# Recognition of a strand edge in a DUF6946 protein

The surface covered by the binder ran along an exposed β-strand of the target, a DUF6946 family protein from Bacillaceae, and spread over the adjoining sheet and nearby helices. The binder, an 87-residue miniprotein, paired its single strand with that edge and laid three helices around it.

Target sequence: MSQQKKEQLISIAVEGKVNEDFGKTICKRLGLEPSSGLRKRVQFLLKTLEIKRLSYTEISGLRYQLLHRAASAILLSQKFTSPNALMLIHSFSESDKGFVDYEKFVSLIGLRALKSRIIGPATINGNDLYFGWIRGDPKFLTY

Starting binder sequence: MDRYEVELTAEEKAEAAELAVEIARELLGTDDPELVERMAARLAAVFEAYEQKRRAQGGRRDVALLVLIPLDEELRRRLREARRRRR

All structures and effects on binding described here were computed predictions, presumably reasonable guesses but never measurements. Each design was made from the best one so far, the incumbent, and compared with it.

## The paired strand and the second helix

The first design, L68Q, replaced a binder strand leucine that lay against target L9, S11, L76 and F80. It was predicted to bind about as well as the incumbent and was not retained. Glutamine kept those neighbours, reached target I10 and hydrogen-bonded to S11, which perhaps repaid the cost of placing an amide among hydrophobic groups.

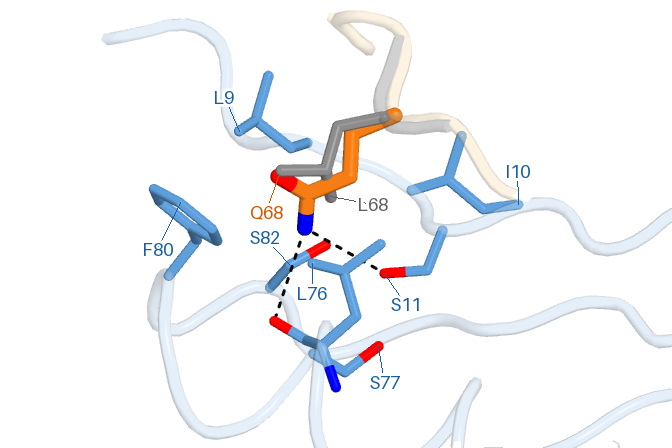
L68Q beside target L9, S11, L76 and F80, with the old side chain gray, the new one orange and target residues blue. The close-ups each come from a single predicted structure, whose polar contacts are dashed; the text follows the consensus of the predictions, so the two can differ.

L43A shortened a leucine of the second helix that only grazed target I12. The variant was predicted to lose much of its affinity, and no reliable bound arrangement emerged. So faint a contact hardly explained the loss; the leucine may instead have supported the binder's own fold.

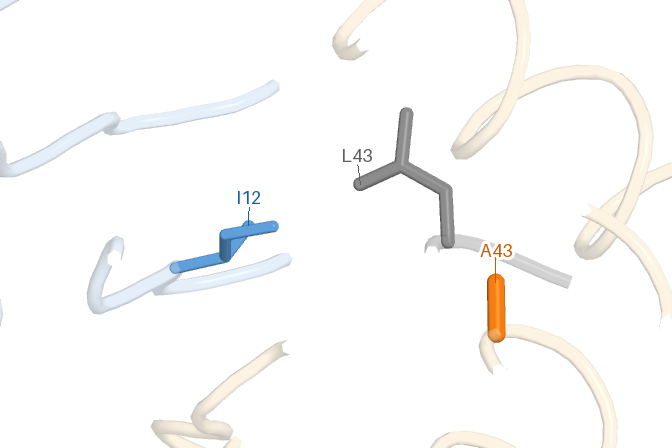
L43A near target I12.

E15V+V63N+L71F altered a binder glutamate resting on target F140 and both ends of the strand, where V63 made backbone hydrogen bonds with target G16, and L71 with target Q8 while touching I10. In the model, the combination seemed to diminish affinity severely. The complex could not be placed with confidence, and no single substitution could be blamed.

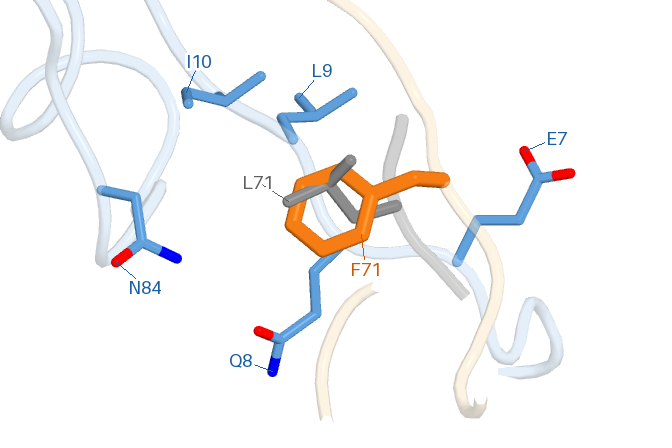
L71F among target Q8, L9 and I10.

In Y50N+L68Y, the strand leucine changed along with a tyrosine that covered target V14, G16 and H90 and hydrogen-bonded to the histidine. Of the two, incumbent and variant, the incumbent was by far the better predicted binder. N50 touched only V14, and Y68 no longer met target S11. Losing the histidine contact was one plausible cause, although the larger ring at 68 could also have interfered.

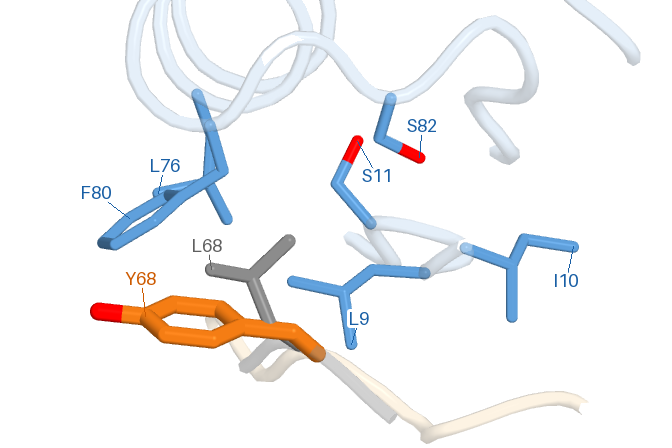
L68Y beside target L9, S11, L76 and F80.

## The third helix and the centre of the sheet

R76A trimmed an arginine of the third helix that leaned on target Q8. The resulting binder was likely tighter, by prediction, and became the incumbent. Alanine still touched Q8, and binder L79 now met target N84. Removing a long, flexible side chain that formed no salt bridge with the target may have let the helix settle.

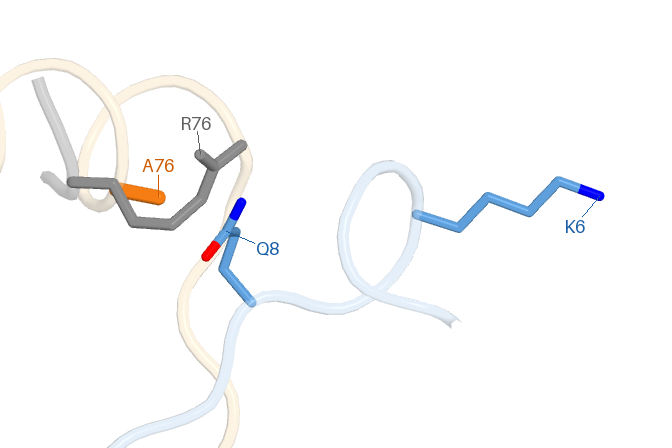
R76A near target K6 and Q8.

L65F enlarged a strand residue whose backbone paired with target V14. This variant was expected to lose a great deal of affinity. The pairing survived, but binder Y50 lost its hydrogen bond to target H90, R54 left target F92, and L66 left target A73. The ring apparently disturbed its neighbours in this setting.

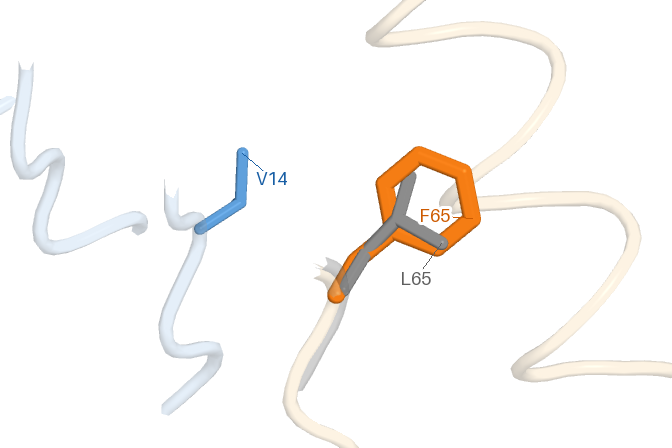
L65F beside target V14.

Y50E+R60G exchanged the tyrosine over target V14, G16 and H90, together with a loop arginine that brushed target V18 and E20. The pair seemed to enhance predicted affinity and was carried forward. E50 still lay against V14 and hydrogen-bonded to H90, so a ring was evidently dispensable there. Binder D62 gained a hydrogen bond to the backbone of target V18, possibly because glycine loosened the loop, but the credit could not be divided.

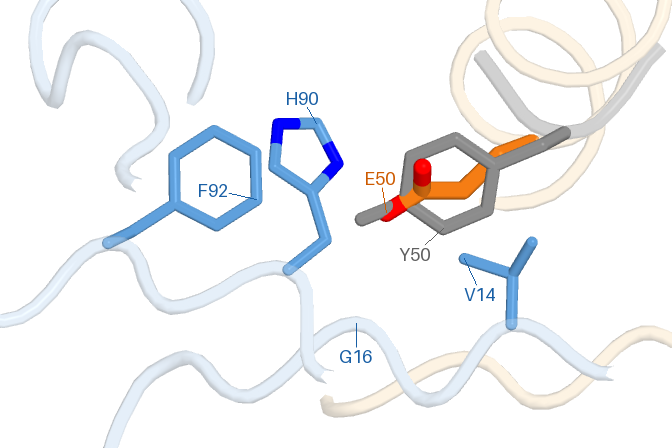
Y50E with target V14, G16, H90 and F92.

## The first helix and the strand's side chains

E26I+L65F combined phenylalanine opposite target V14 with replacement of a first-helix glutamate, which formed a salt bridge with target R117 and a hydrogen bond to the backbone of I118. Between incumbent and variant, the prediction strongly favored the incumbent. I26 touched I118 but could make neither polar bond, while F65 now leaned on V14. Since L65F had been damaging alone, the glutamate's share remained uncertain.

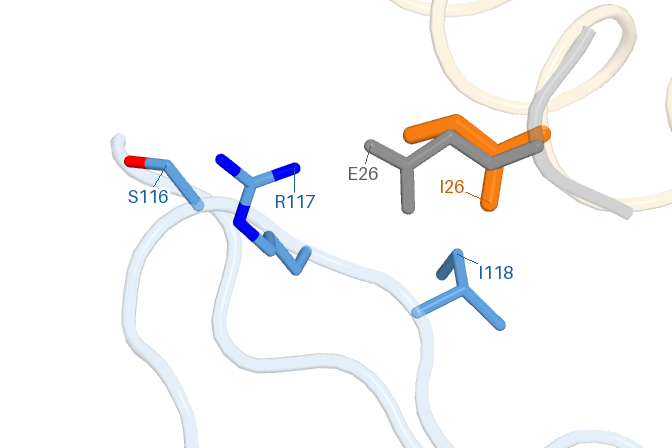
E26I beside target S116, R117 and I118.

E51K+L65Y+L66V changed a binder glutamate hydrogen-bonded to target Y143, the leucine paired with target V14, and a leucine nestled among target A13, S72, A73 and L76. Modelled binding was on par with the incumbent, which stayed. K51 had no lasting target contact, Y65 lay on V14, and V66 kept A13 and L76. An aromatic ring could therefore be accommodated at 65, at least in this company.

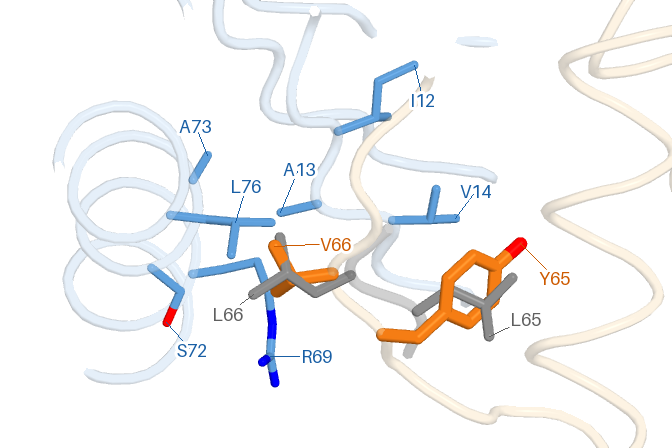
L66V and L65Y with target A13, V14, S72, A73 and L76.

L43F+L65I replaced the binder leucine skimming target I12 and L86 and the one paired with target V14. The variant was predicted to keep the incumbent's affinity and was not adopted. F43 settled against I12, and I65 preserved the backbone pairing. Set beside L43A, this suggested that position 43 needed hydrophobic bulk more than a particular shape.

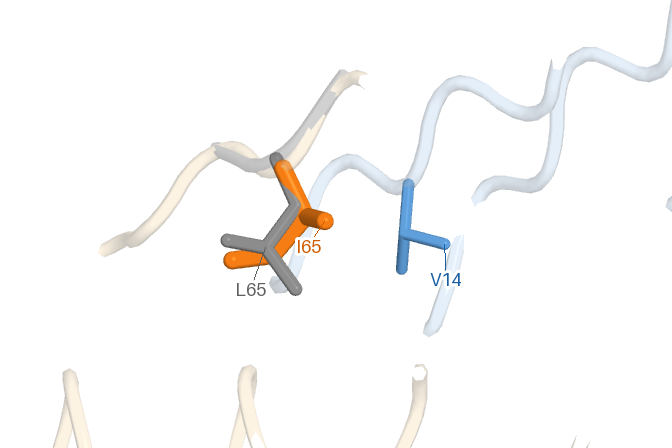
L65I beside target V14.

E50A+A64P+P70T changed the glutamate bonded to target H90 and two lightly engaged strand residues, A64 near target V14, E15 and R69, and P70 near target Q8 and L9. Together they appeared to diminish computed affinity. A50 kept V14 but lost H90, P64 pressed on R69, and T70 remained peripheral. The missing hydrogen bond may have mattered, as may proline's constraint on the strand.

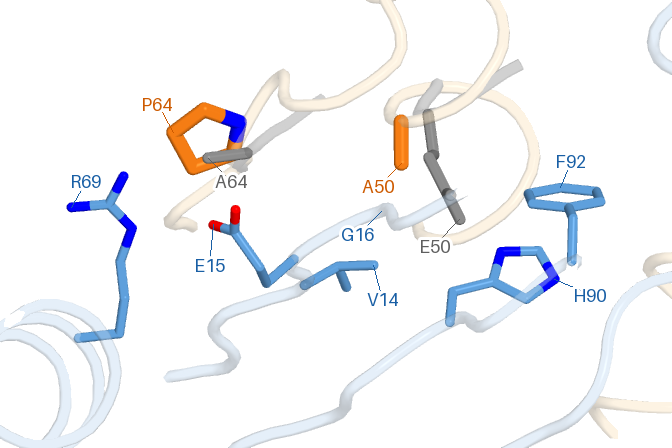
E50A and A64P with target V14, E15, R69 and H90.

I23V removed a methyl group from a first-helix residue resting on target I118 and I134. Neither variant nor incumbent was clearly the better predicted binder, so isoleucine stayed. Valine reached both partners, suggesting that a slightly smaller branched side chain served this hydrophobic patch equally well.

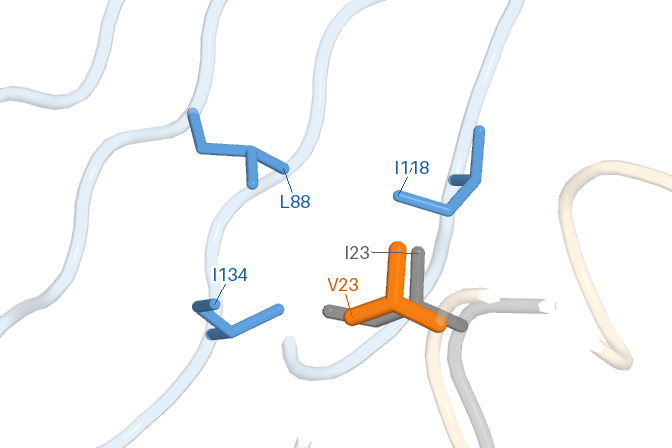
I23V with target L88, I118 and I134.

## The loop and the flanks of the interface

E50D+D62E+L66K altered the binder's partner for target H90, the loop aspartate salt-bridged to target K17, and the leucine among target A13, S72, A73 and L76. The binder was modelled as likely looser than the incumbent. D50 kept its hydrogen bond but lost target V14, E62 kept the salt bridge but lost the bond to target V18, and K66 touched only L76. Preserving those polar links to H90 and K17 was apparently not enough when packing thinned.

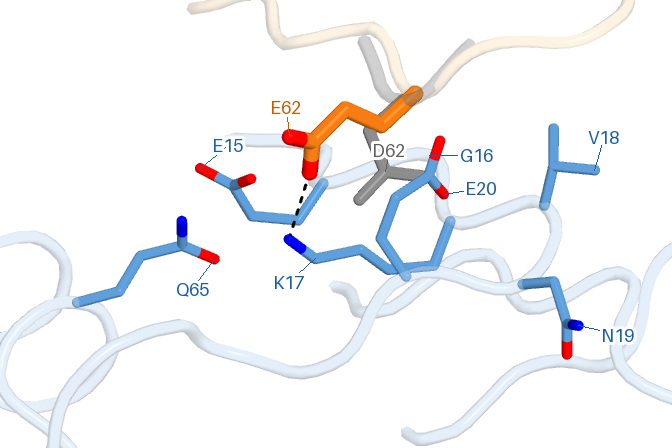
D62E with target E15, K17, V18 and E20.

V67I+R83M changed a strand valine paired with target I12 and a third-helix arginine that hydrogen-bonded to target T123 and formed a salt bridge with D128. The variant was predicted to lose affinity. I67 maintained the pairing, whereas M83 merely brushed target P121 and Y130. Either the unreplaced polar bonds or extra bulk in the strand could have been responsible.

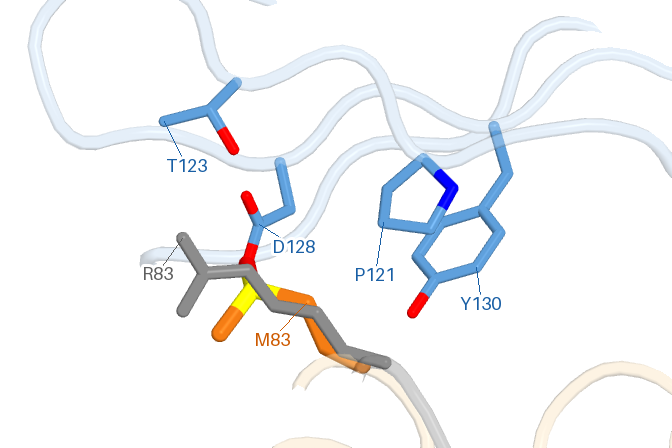
R83M with target P121, T123, D128 and Y130.

E15D+R61P+L66A involved the binder glutamate on target F140, a loop arginine just reaching target V18, and the leucine against target A13, S72, A73 and L76. The set seemed to weaken modelled binding. D15 still met F140 and P61 stayed marginal, but A66 retained only A13. Lost hydrophobic contact at 66 was the most visible explanation, though it was not isolated.

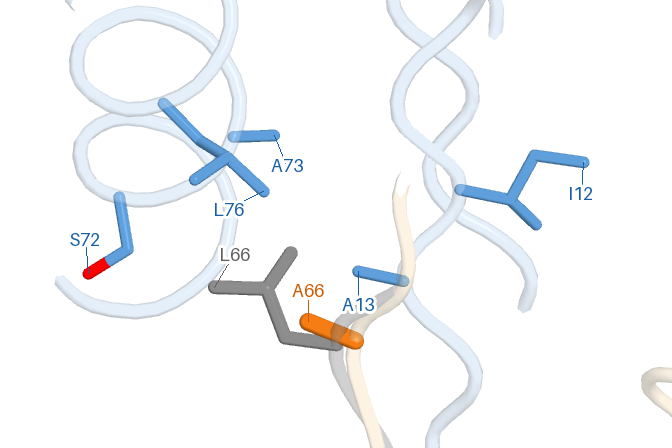
L66A with target A13, S72, A73 and L76.

E26L+G59E replaced the glutamate bonded to target R117 and I118 and a loop glycine at the fringe of target Y143. Of the two designs, the incumbent was predicted to be much the better binder. L26 kept only nonpolar contact with I118, and E59 scarcely reached target T142. The echo of E26I pointed to a need for the carboxylate, although losing the loop glycine might also have contributed.

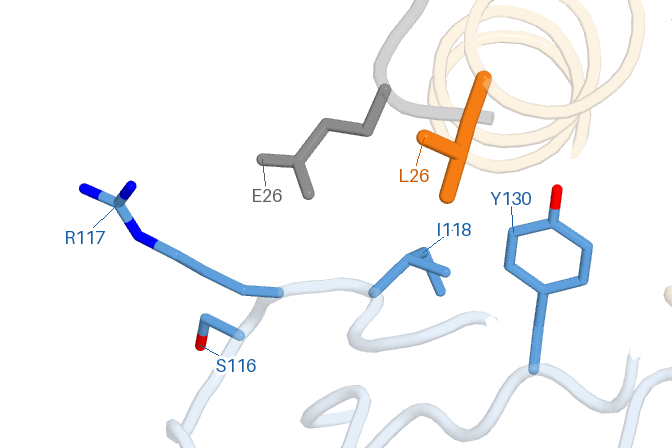
E26L with target S116, R117, I118 and Y130.

E22Q+A64S+R83A changed a binder glutamate then lacking a stable target partner, the alanine near target V14, E15 and R69, and the arginine bonded to target T123 and D128. This binder was predicted to be tighter and became the incumbent. Q22 hydrogen-bonded to the backbone of target S116, and S64 to target E15 and R69. A83 rested on target P121, while binder R86 bonded to the backbone of target I118 and R87 engaged T123 and D128. These neighbours seemingly compensated for the missing arginine, but no substitution could claim the gain alone.

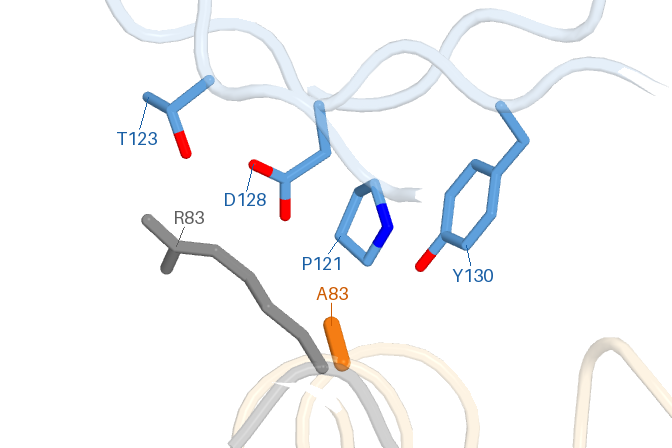
R83A with target P121, T123, D128 and Y130.

I23K+G59A replaced the isoleucine seated on target L88, I118 and I134, and a loop glycine with no persistent target contact. The variant was expected to lose affinity. K23 left the patch and hydrogen-bonded to the backbone of target R135, while A59 found no partner. Binder L19 lost target H90 and Q22 lost target S116, suggesting that a charge on this hydrophobic face had shifted the first helix.

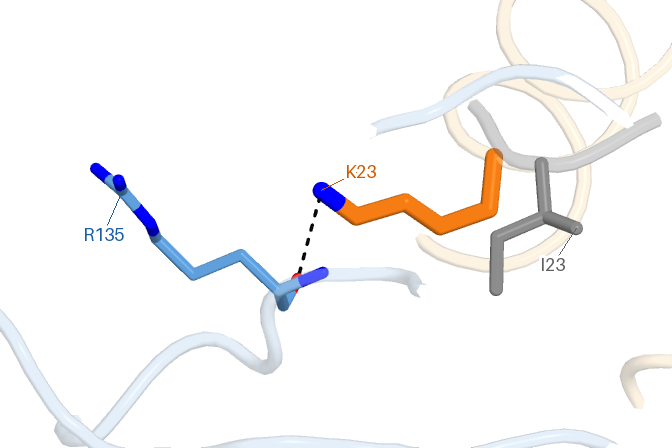
I23K and target R135, with the old binder laid onto the new pose.

## The assembled interface

The best design overall carried R76A, Y50E+R60G and E22Q+A64S+R83A. It was predicted to bind far better than the starting binder, with a confidently modelled interface.

Final binder sequence: MDRYEVELTAEEKAEAAELAVQIARELLGTDDPELVERMAARLAAVFEAEEQKRRAQGGGRDVSLLVLIPLDEELARRLREAARRRR

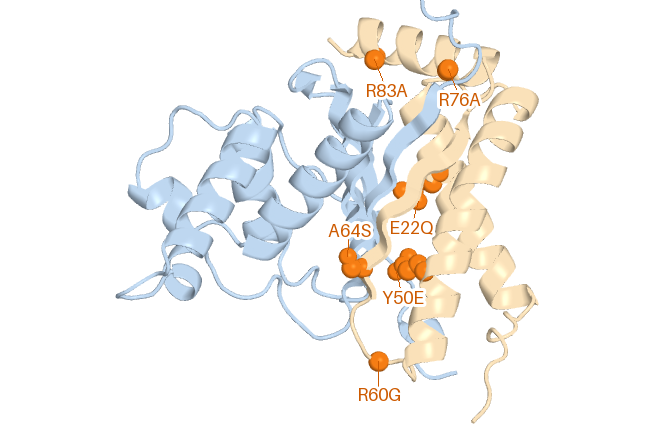
The whole final complex, with the target pale blue, the binder pale orange and side chains that differ from the start as orange spheres.

The predictions favored a binder strand, residues 63 to 71, paired through its backbone with target Q8 to G16 and supported by hydrophobic side chains. Leucine or valine suited binder position 66, facing target A13 and L76, and isoleucine or valine suited 23, facing target I118 and I134. Position 43 appeared to need bulk, whereas 68 accepted leucine or glutamine.

Around this core, the favored binder had glutamate at 26 for target R117 and the I118 backbone, glutamate at 50 to reach both target V14 and H90, and aspartate at 62 for target K17. Alanine was preferred to arginine at 76. Glutamine at 22, serine at 64, glycine at 60 and alanine at 83 were favored only as parts of combinations.

The clearest things to avoid, by prediction, were alanine at 43 and phenylalanine at 65. With less certainty, because other substitutions accompanied them, the predictions also disfavored hydrophobic residues at 26, lysine at 23 or 66, alanine at 66, and side chains at 50 too short to span valine and histidine.